# A minibinder on the helical surface of TsaE

The surface covered by this binder centred on one helix of TsaE, a tRNA threonylcarbamoyladenosine biosynthesis protein from Gammaproteobacteria. Alanine and glycine lined much of that helix, leaving its backbone close to the surface, while nearby loops and a strand supplied polar and aromatic side chains.

Target sequence: MTSEVDVDTHEELFLADPAATDALGARVAGQLASTPGGVIYLQGPLGAGKTSFARALLRALGVTGAVRSPTFTLMEVYEMATARVLHLDLYRLSGPDDLYGLGLDEYPPESWWWLVEWPERGVGALPAPWLDLRLTQSGAGRMASLRYESRGALAC

Starting binder, 67 residues: SEEREYFALITSAFNYALADPEEGEKVAKEIIKYIKEQGGENAKRVAERFEEVFPNFLELAKEAQEQ

All structures and binding effects described here were computed, and none is an experimental finding.

In the starting model, the binder's first helix placed Phe7 against target Gln31, Trp130 and Tyr148, and its Thr11 hydrogen-bonded to the same glutamine. The binder's third helix ran along the target from Asp22 to Pro36. Each trial made several mutations in the incumbent, the best design so far, and was compared with it.

## The target's central helix and its flanks

In trial 1, the binder with p.Arg4His, p.Tyr6Pro and p.Phe14Asn was predicted to bind far less avidly than the incumbent. Binder Arg4 had rested on target Leu154, Tyr6 had grazed target Ser34, and Phe14 had covered target Ala26, Arg27 and Gly30. The variant could not be placed reliably. Proline may have disrupted the first helix, and asparagine offered little nonpolar surface to replace the ring.

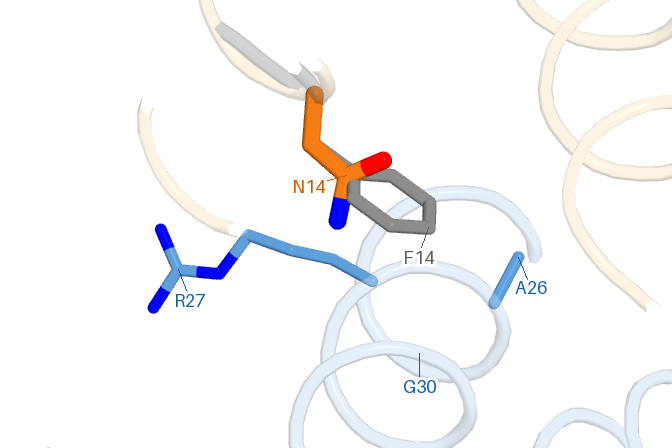
Binder p.Phe14Asn laid onto the incumbent's pose, with the old side chain gray, the new one orange, and target Ala26, Arg27 and Gly30 blue. Each close-up shows one of several predicted models, with close polar atoms joined by dashes; the discussion ignores those that don't recur across predictions.

Predicted binding with p.Glu3Asp and p.Phe57His, in trial 2, worsened sharply. Binder Glu3 had only brushed the target around Thr35, whereas Phe57 had lain on target Ala23 and Ala26. No dependable complex emerged, possibly because those methyl groups offered a polar histidine ring nothing to hydrogen-bond with.

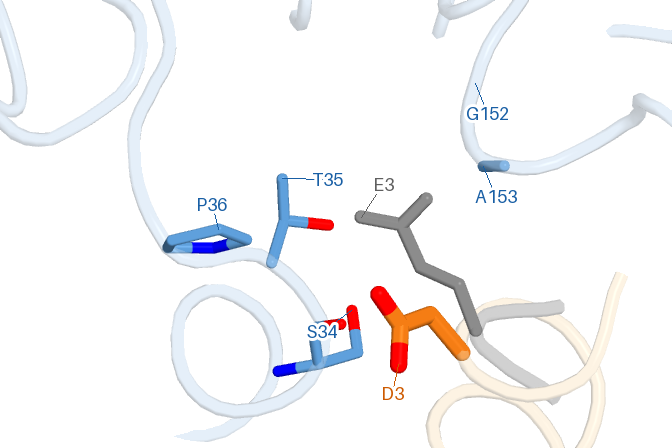
Binder p.Glu3Asp overlaid on the incumbent's pose, near target Ser34, Thr35 and Pro36.

Trial 3 introduced p.Arg49Ala and p.Phe57Leu, and the result was a large predicted decline in binding. Binder Arg49 had leaned on target Ala33 and Thr82 and hydrogen-bonded to the latter's backbone. The new placement was uncertain, but an alanine side chain could not make that bond, and leucine may have fitted target Ala23 and Ala26 differently from a flat ring.

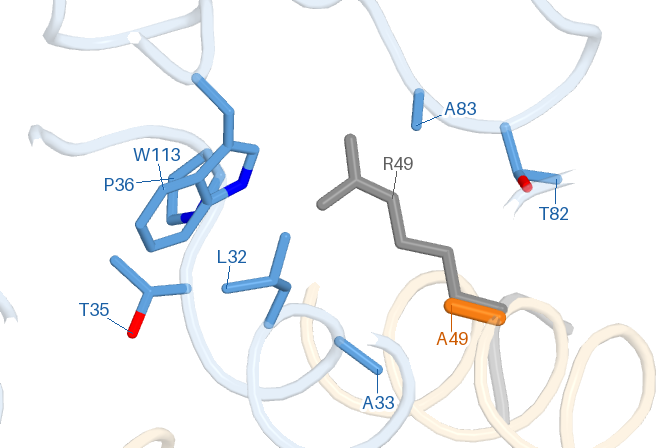
Binder p.Arg49Ala in the incumbent's pose, beside target Ala33, Thr35 and Thr82.

Adding p.Phe7Tyr, p.Thr11Gln and p.Phe57Met in trial 4 was expected to make binding much weaker. The model found no convincing arrangement. An added hydroxyl at binder position 7 and a longer side chain at 11 could both have disturbed the fit around target Gln31, while flexible methionine replaced the ring over target Ala23 and Ala26.

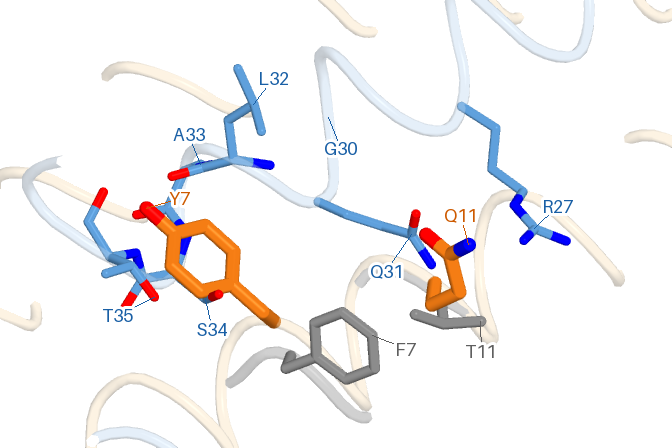
Binder p.Phe7Tyr and p.Thr11Gln superimposed on the incumbent's pose, near target Arg27, Gly30, Gln31 and Ser34.

With p.Ile10Gly and p.Phe14Tyr, the binder of trial 5 was predicted to bind far less avidly. Both original side chains had touched target Gly30, and the variant had no trustworthy placement. Glycine removed nonpolar bulk and probably loosened the binder's helix, while tyrosine's hydroxyl may have lacked a partner.

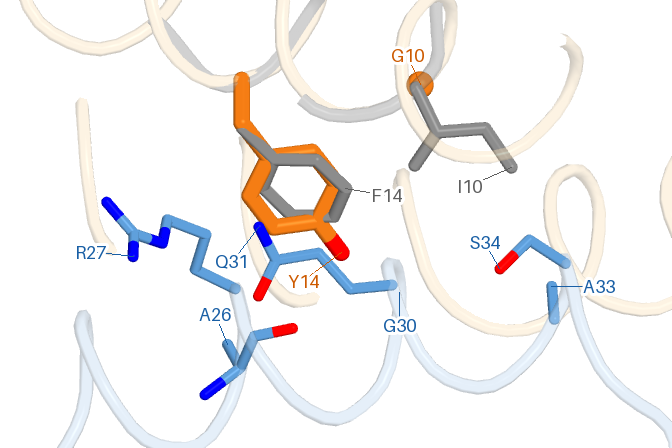
Binder p.Phe14Tyr and p.Ile10Gly laid onto the incumbent's pose, along target Ala26, Arg27, Gly30 and Ser34.

## Around target Ala33 and the neighbouring loops

In trial 6, modelled binding with p.Phe7Ile and p.Arg49Ala worsened greatly. The binder gave up both the ring that had met target Gln31, Trp130 and Tyr148 and the arginine that had reached target Thr82. Either loss might explain why no reliable complex was found.

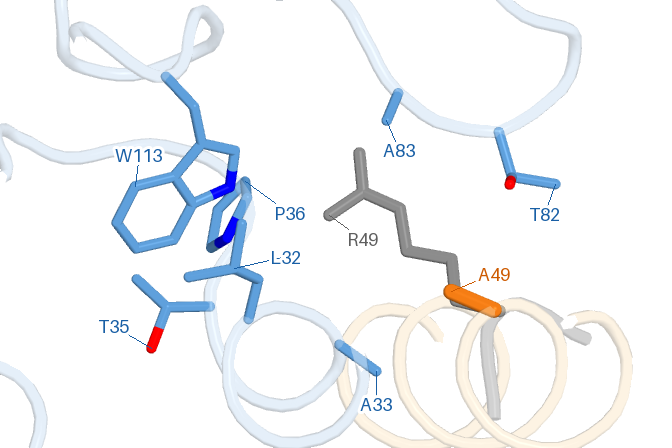
Binder p.Arg49Ala overlaid on the incumbent's pose, among target Leu32, Ala33, Pro36 and Thr82.

Introducing p.Glu3Thr, p.Arg4Glu and p.Arg49Lys in trial 7 brought a steep decline in predicted binding. The new contacts could not be established. Lysine kept the charge at binder position 49 but lacked arginine's broad hydrogen-bonding group, which may have mattered at target Thr82. The changes near the binder's N-terminus, including a charge reversal beside target Leu154, could also have contributed.

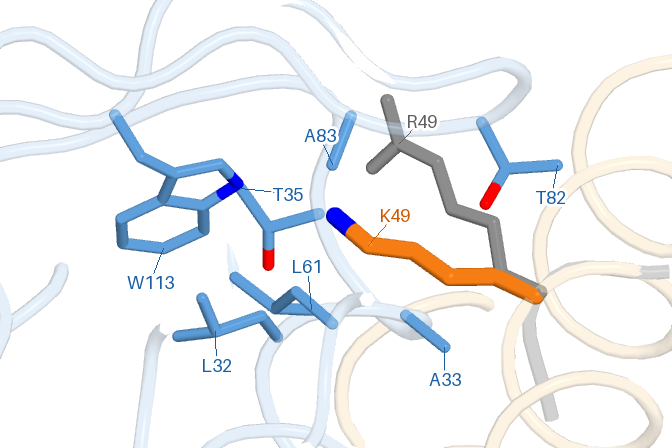
Binder p.Arg49Lys in the incumbent's pose, near target Ala33, Leu61 and Thr82.

Trial 8 added p.Glu3Ala and p.Arg49Tyr, which were expected to make binding much weaker. Binder Glu3 had little contact to lose, so the likelier difficulty was fitting a rigid ring where arginine had threaded between target Ala33 and Thr82. No secure placement was available to check that inference.

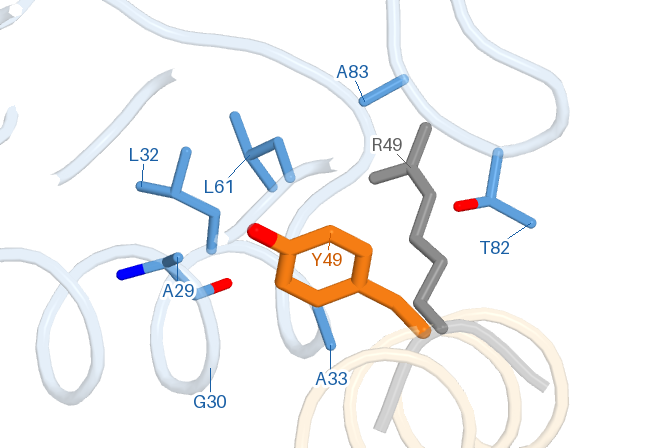
Binder p.Arg49Tyr superimposed on the incumbent's pose, beside target Ala29, Ala33, Leu61 and Thr82.

In trial 9, the binder with p.Arg4Ile and p.Arg45Ile was predicted to bind far less avidly. Binder Arg45 had hydrogen-bonded to the backbone of target Ala33 and lain along target Thr35 and Pro36, while binder Arg4 had met target Leu154. The variant's position was unresolved, perhaps because isoleucine lacked both arginine's reach and its polar tip.

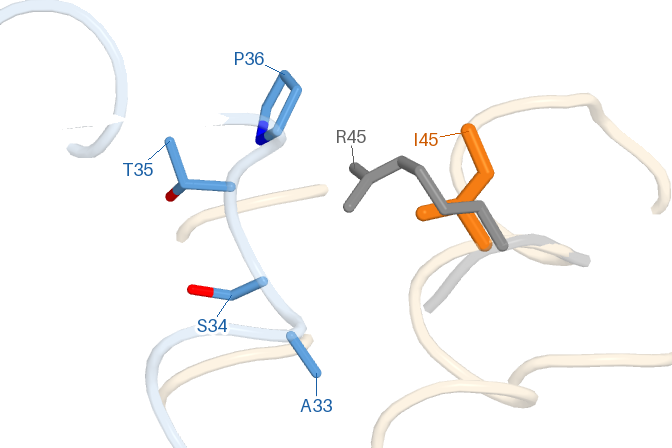
Binder p.Arg45Ile laid onto the incumbent's pose, next to target Ala33, Ser34, Thr35 and Pro36.

## Along the target from Asp22 to Pro36

Computed binding with p.Tyr6Phe, p.Ile10His and p.Phe57Leu, in trial 10, worsened sharply. The first mutation only removed a hydroxyl from a ring near target Ser34. The others put a polar ring where isoleucine had met target Gly30 and reshaped the side chain over target Ala23 and Ala26, likelier reasons why no credible complex emerged. The starting design remained the incumbent.

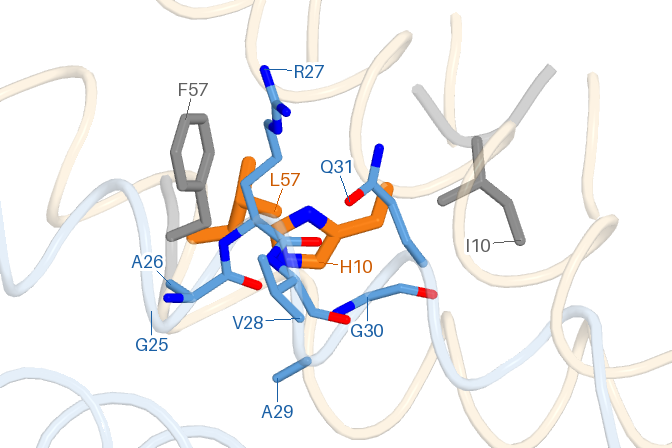
Binder p.Phe57Leu and p.Ile10His overlaid on the incumbent's pose, along target Ala26, Arg27, Gly30 and Gln31.

Trial 11 introduced p.Glu3Arg and p.Phe14Ile, and the result was an improvement in predicted binding. Binder Arg3 settled against target Thr35, which glutamate had only skimmed. Ile14 kept target Arg27 and Gly30 but exchanged Ala26 for Gln31. Binder Ile10 shifted from target Gly30 to Ala33 and Ser34, and the hydrogen bond to the target's Ala33 backbone passed from binder Arg45 to Arg49. A longer side chain at the loop and a compact, wholly nonpolar one on the helix may together have seated the binder better. Both mutations were carried forward.

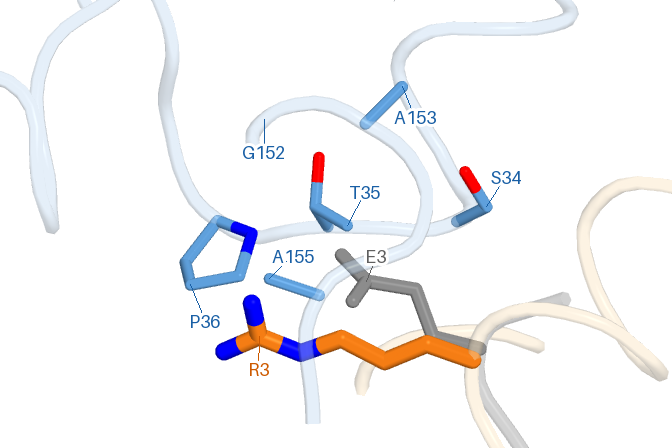
Binder p.Glu3Arg beside target Ser34, Thr35, Pro36 and Ala153.

Adding p.Tyr6Phe, p.Ala8Leu and p.Leu60Ile in trial 12 was expected to make binding much tighter. Binder Phe6 still only grazed target Ser34, and Leu8 scarcely reached target Asp8. The clearest change was at binder position 60, where leucine had been lightly touching target Asp22 and Ala26. Isoleucine nestled against both, and against target Arg59 and Ala60. Binder Glu63 also gained a salt bridge to target Arg59. Isoleucine's branching near the backbone may have suited the meeting of two target helices, although its contribution was not isolated. All three mutations entered the incumbent.

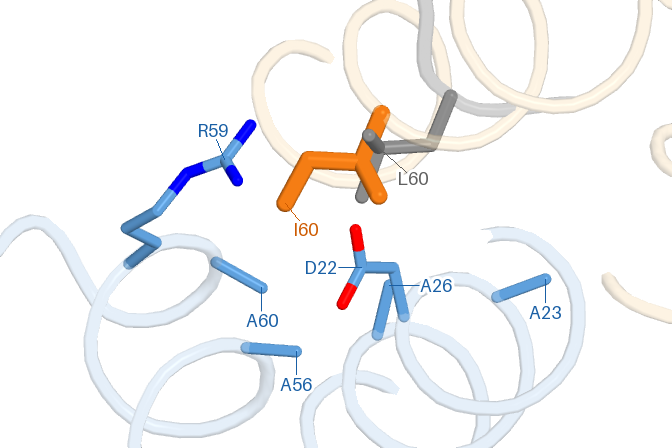
Binder p.Leu60Ile among target Asp22, Ala26, Arg59 and Ala60.

In trial 13, the binder with p.Val46Ala and p.Phe57Val was predicted to bind more avidly than the incumbent. Binder position 46 gave up packing against target Ser34 for a light touch on Ala33, and position 57 kept target Ala26 but lost Arg27. Elsewhere, binder Arg3 gained a hydrogen bond to target Thr35 and binder Leu18 reached target Ala23, though binder Ser1 and Phe7 lost some contacts. Smaller side chains may have let the helices settle onto this shallow surface. Earlier replacements of Phe57 had come with other mutations in a different background, so they had never shown the ring to be essential. Both mutations were kept.

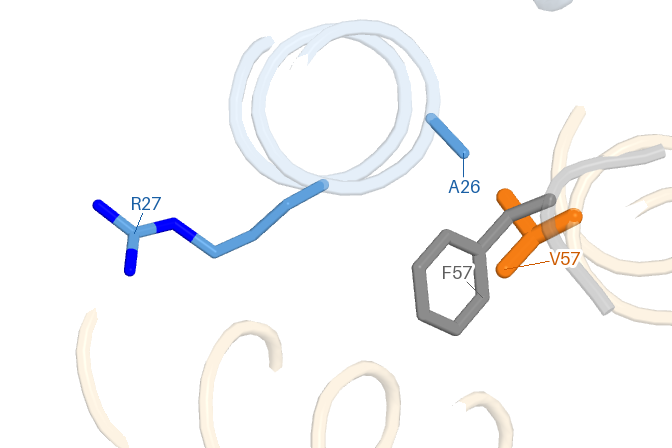
Binder p.Phe57Val next to target Ala26 and Arg27.

Predicted binding with p.Phe6Leu and p.Arg49Leu, in trial 14, worsened greatly. Binder position 6 stayed at the margin, by target Ser34. Leu49 lay against target Ala33 and Thr82 but could not replace arginine's hydrogen bonds to the backbone of target Ala33 and Thr35. Binder Phe50 also lost target Ala33, and binder Glu52 lost target Ala81. This suggested that nonpolar contact alone was insufficient at position 49.

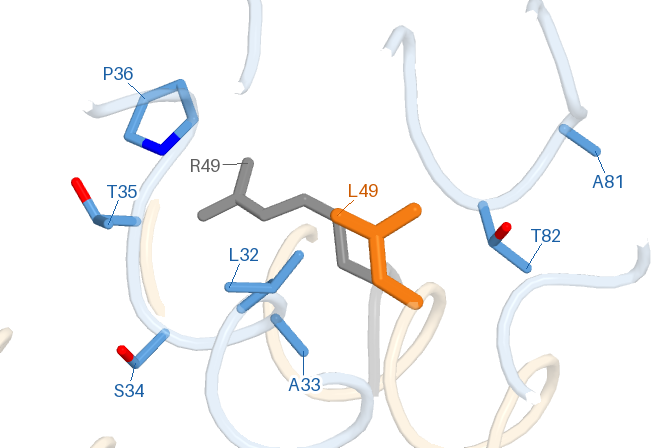
Binder p.Arg49Leu among target Ala33, Thr35, Pro36 and Thr82.

Introducing p.Ile10Gln and p.Val57Ile in trial 15 gave a decline in modelled binding. Binder Ile57 sat on target Ala26 as valine had, but Gln10 only skimmed target Ala33 and Ser34, which isoleucine had covered. Losing that nonpolar fit was a plausible cause, though extra bulk at position 57 could not be excluded.

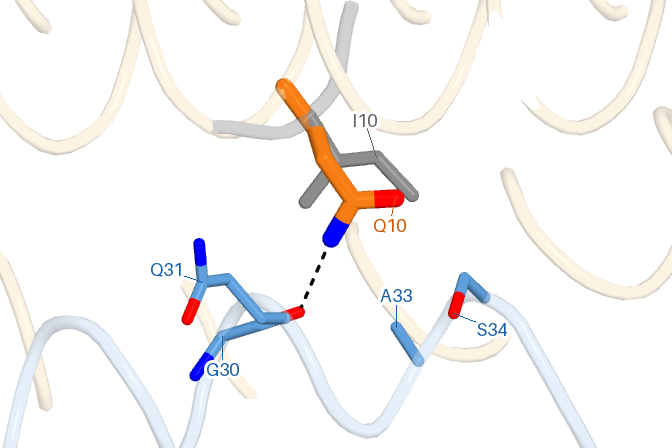
Binder p.Ile10Gln facing target Gly30, Gln31, Ala33 and Ser34.

## The rim near target Ala60 and the binder beyond the interface

Trial 16 added p.Asn56Glu and p.Glu63Tyr, which were expected to make binding much weaker. Binder Asn56 had hydrogen-bonded to the backbone of target Ala60, and binder Glu63 had paired with target Arg59. Glutamate lacked asparagine's hydrogen-bond donor and tyrosine lacked the negative charge, which may explain why the variant could not be positioned with confidence.

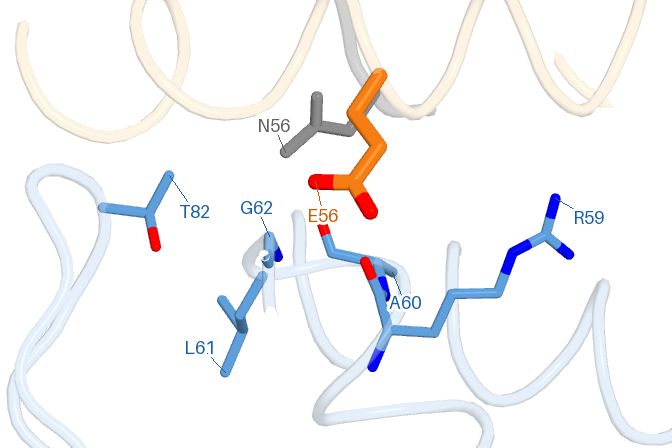
Binder p.Asn56Glu in the incumbent's pose, near target Arg59, Ala60, Leu61 and Gly62.

With p.Glu5Leu and p.Ile31Thr, the binder of trial 17 was predicted to bind about as avidly as the incumbent. Neither binder position, in the first and second helices respectively, made steady contact with the target before or after, which probably explained the tolerance. The mutations were not carried forward.

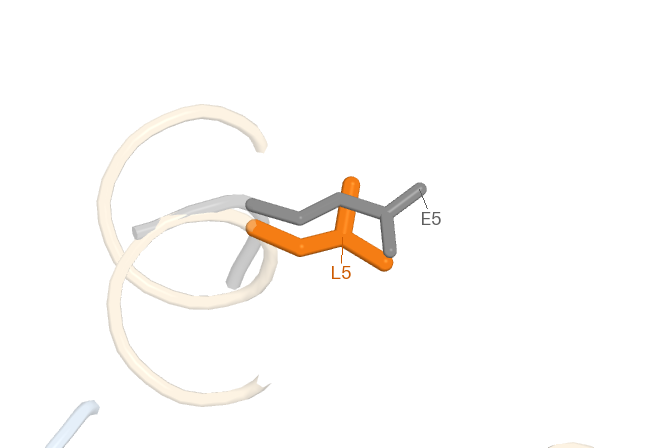
Binder p.Glu5Leu, with no target residue close enough to be drawn.

In trial 18, computed binding with p.Thr11Gly and p.Asn56Leu worsened sharply. The mutations removed the side chains that had hydrogen-bonded to target Gln31 and to the backbone of target Ala60, and no dependable complex remained. Either loss, or glycine's loosening of the first helix, could have been responsible.

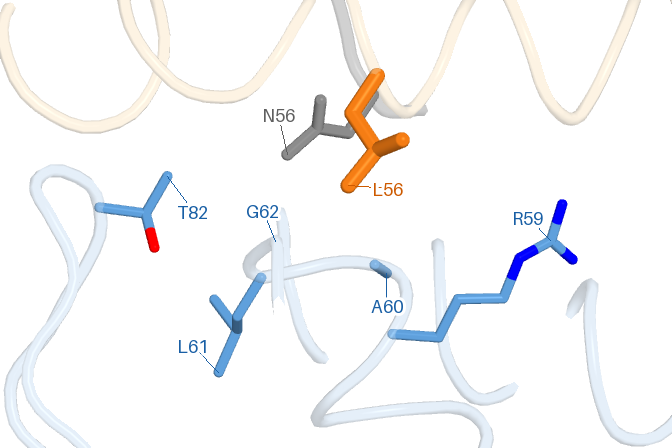
Binder p.Asn56Leu laid onto the incumbent's pose, beside target Arg59, Ala60, Gly62 and Thr82.

## The whole interface

The best design came from trial 13 and was predicted to bind far better than the start, with a confidently modelled interface. It carried p.Glu3Arg, p.Tyr6Phe, p.Ala8Leu, p.Phe14Ile, p.Val46Ala, p.Phe57Val and p.Leu60Ile.

Final binder: SERREFFLLITSAINYALADPEEGEKVAKEIIKYIKEQGGENAKRAAERFEEVFPNVLEIAKEAQEQ

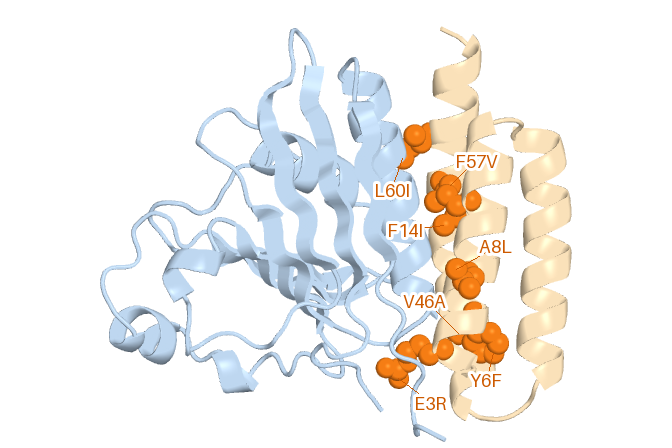
The final complex, with the target pale blue, the binder pale orange, and side chains that differ from the start as orange spheres.

Because mutations always came in groups, the preferences at single positions remained inferences. Over the target's alanine- and glycine-rich helical surface, the predictions favored compact, branched, nonpolar side chains: binder Ile10, Ile14, Val57 and Ile60, with a small alanine at 46. They favored keeping a ring at binder position 7, against target Gln31, Trp130 and Tyr148.

Around that core, they favored specific polar partners: binder Arg49 for the backbone of target Ala33 and Thr35, Arg3 for target Thr35, Thr11 for target Gln31, Asn56 for the backbone of target Ala60, and Glu63 for target Arg59. They disfavored designs that replaced Arg49, removed the hydrogen-bonding or charged partners at binder positions 11, 56 and 63, put polar side chains at 10, 14 or 57, or brought glycine or proline into the binder's first helix.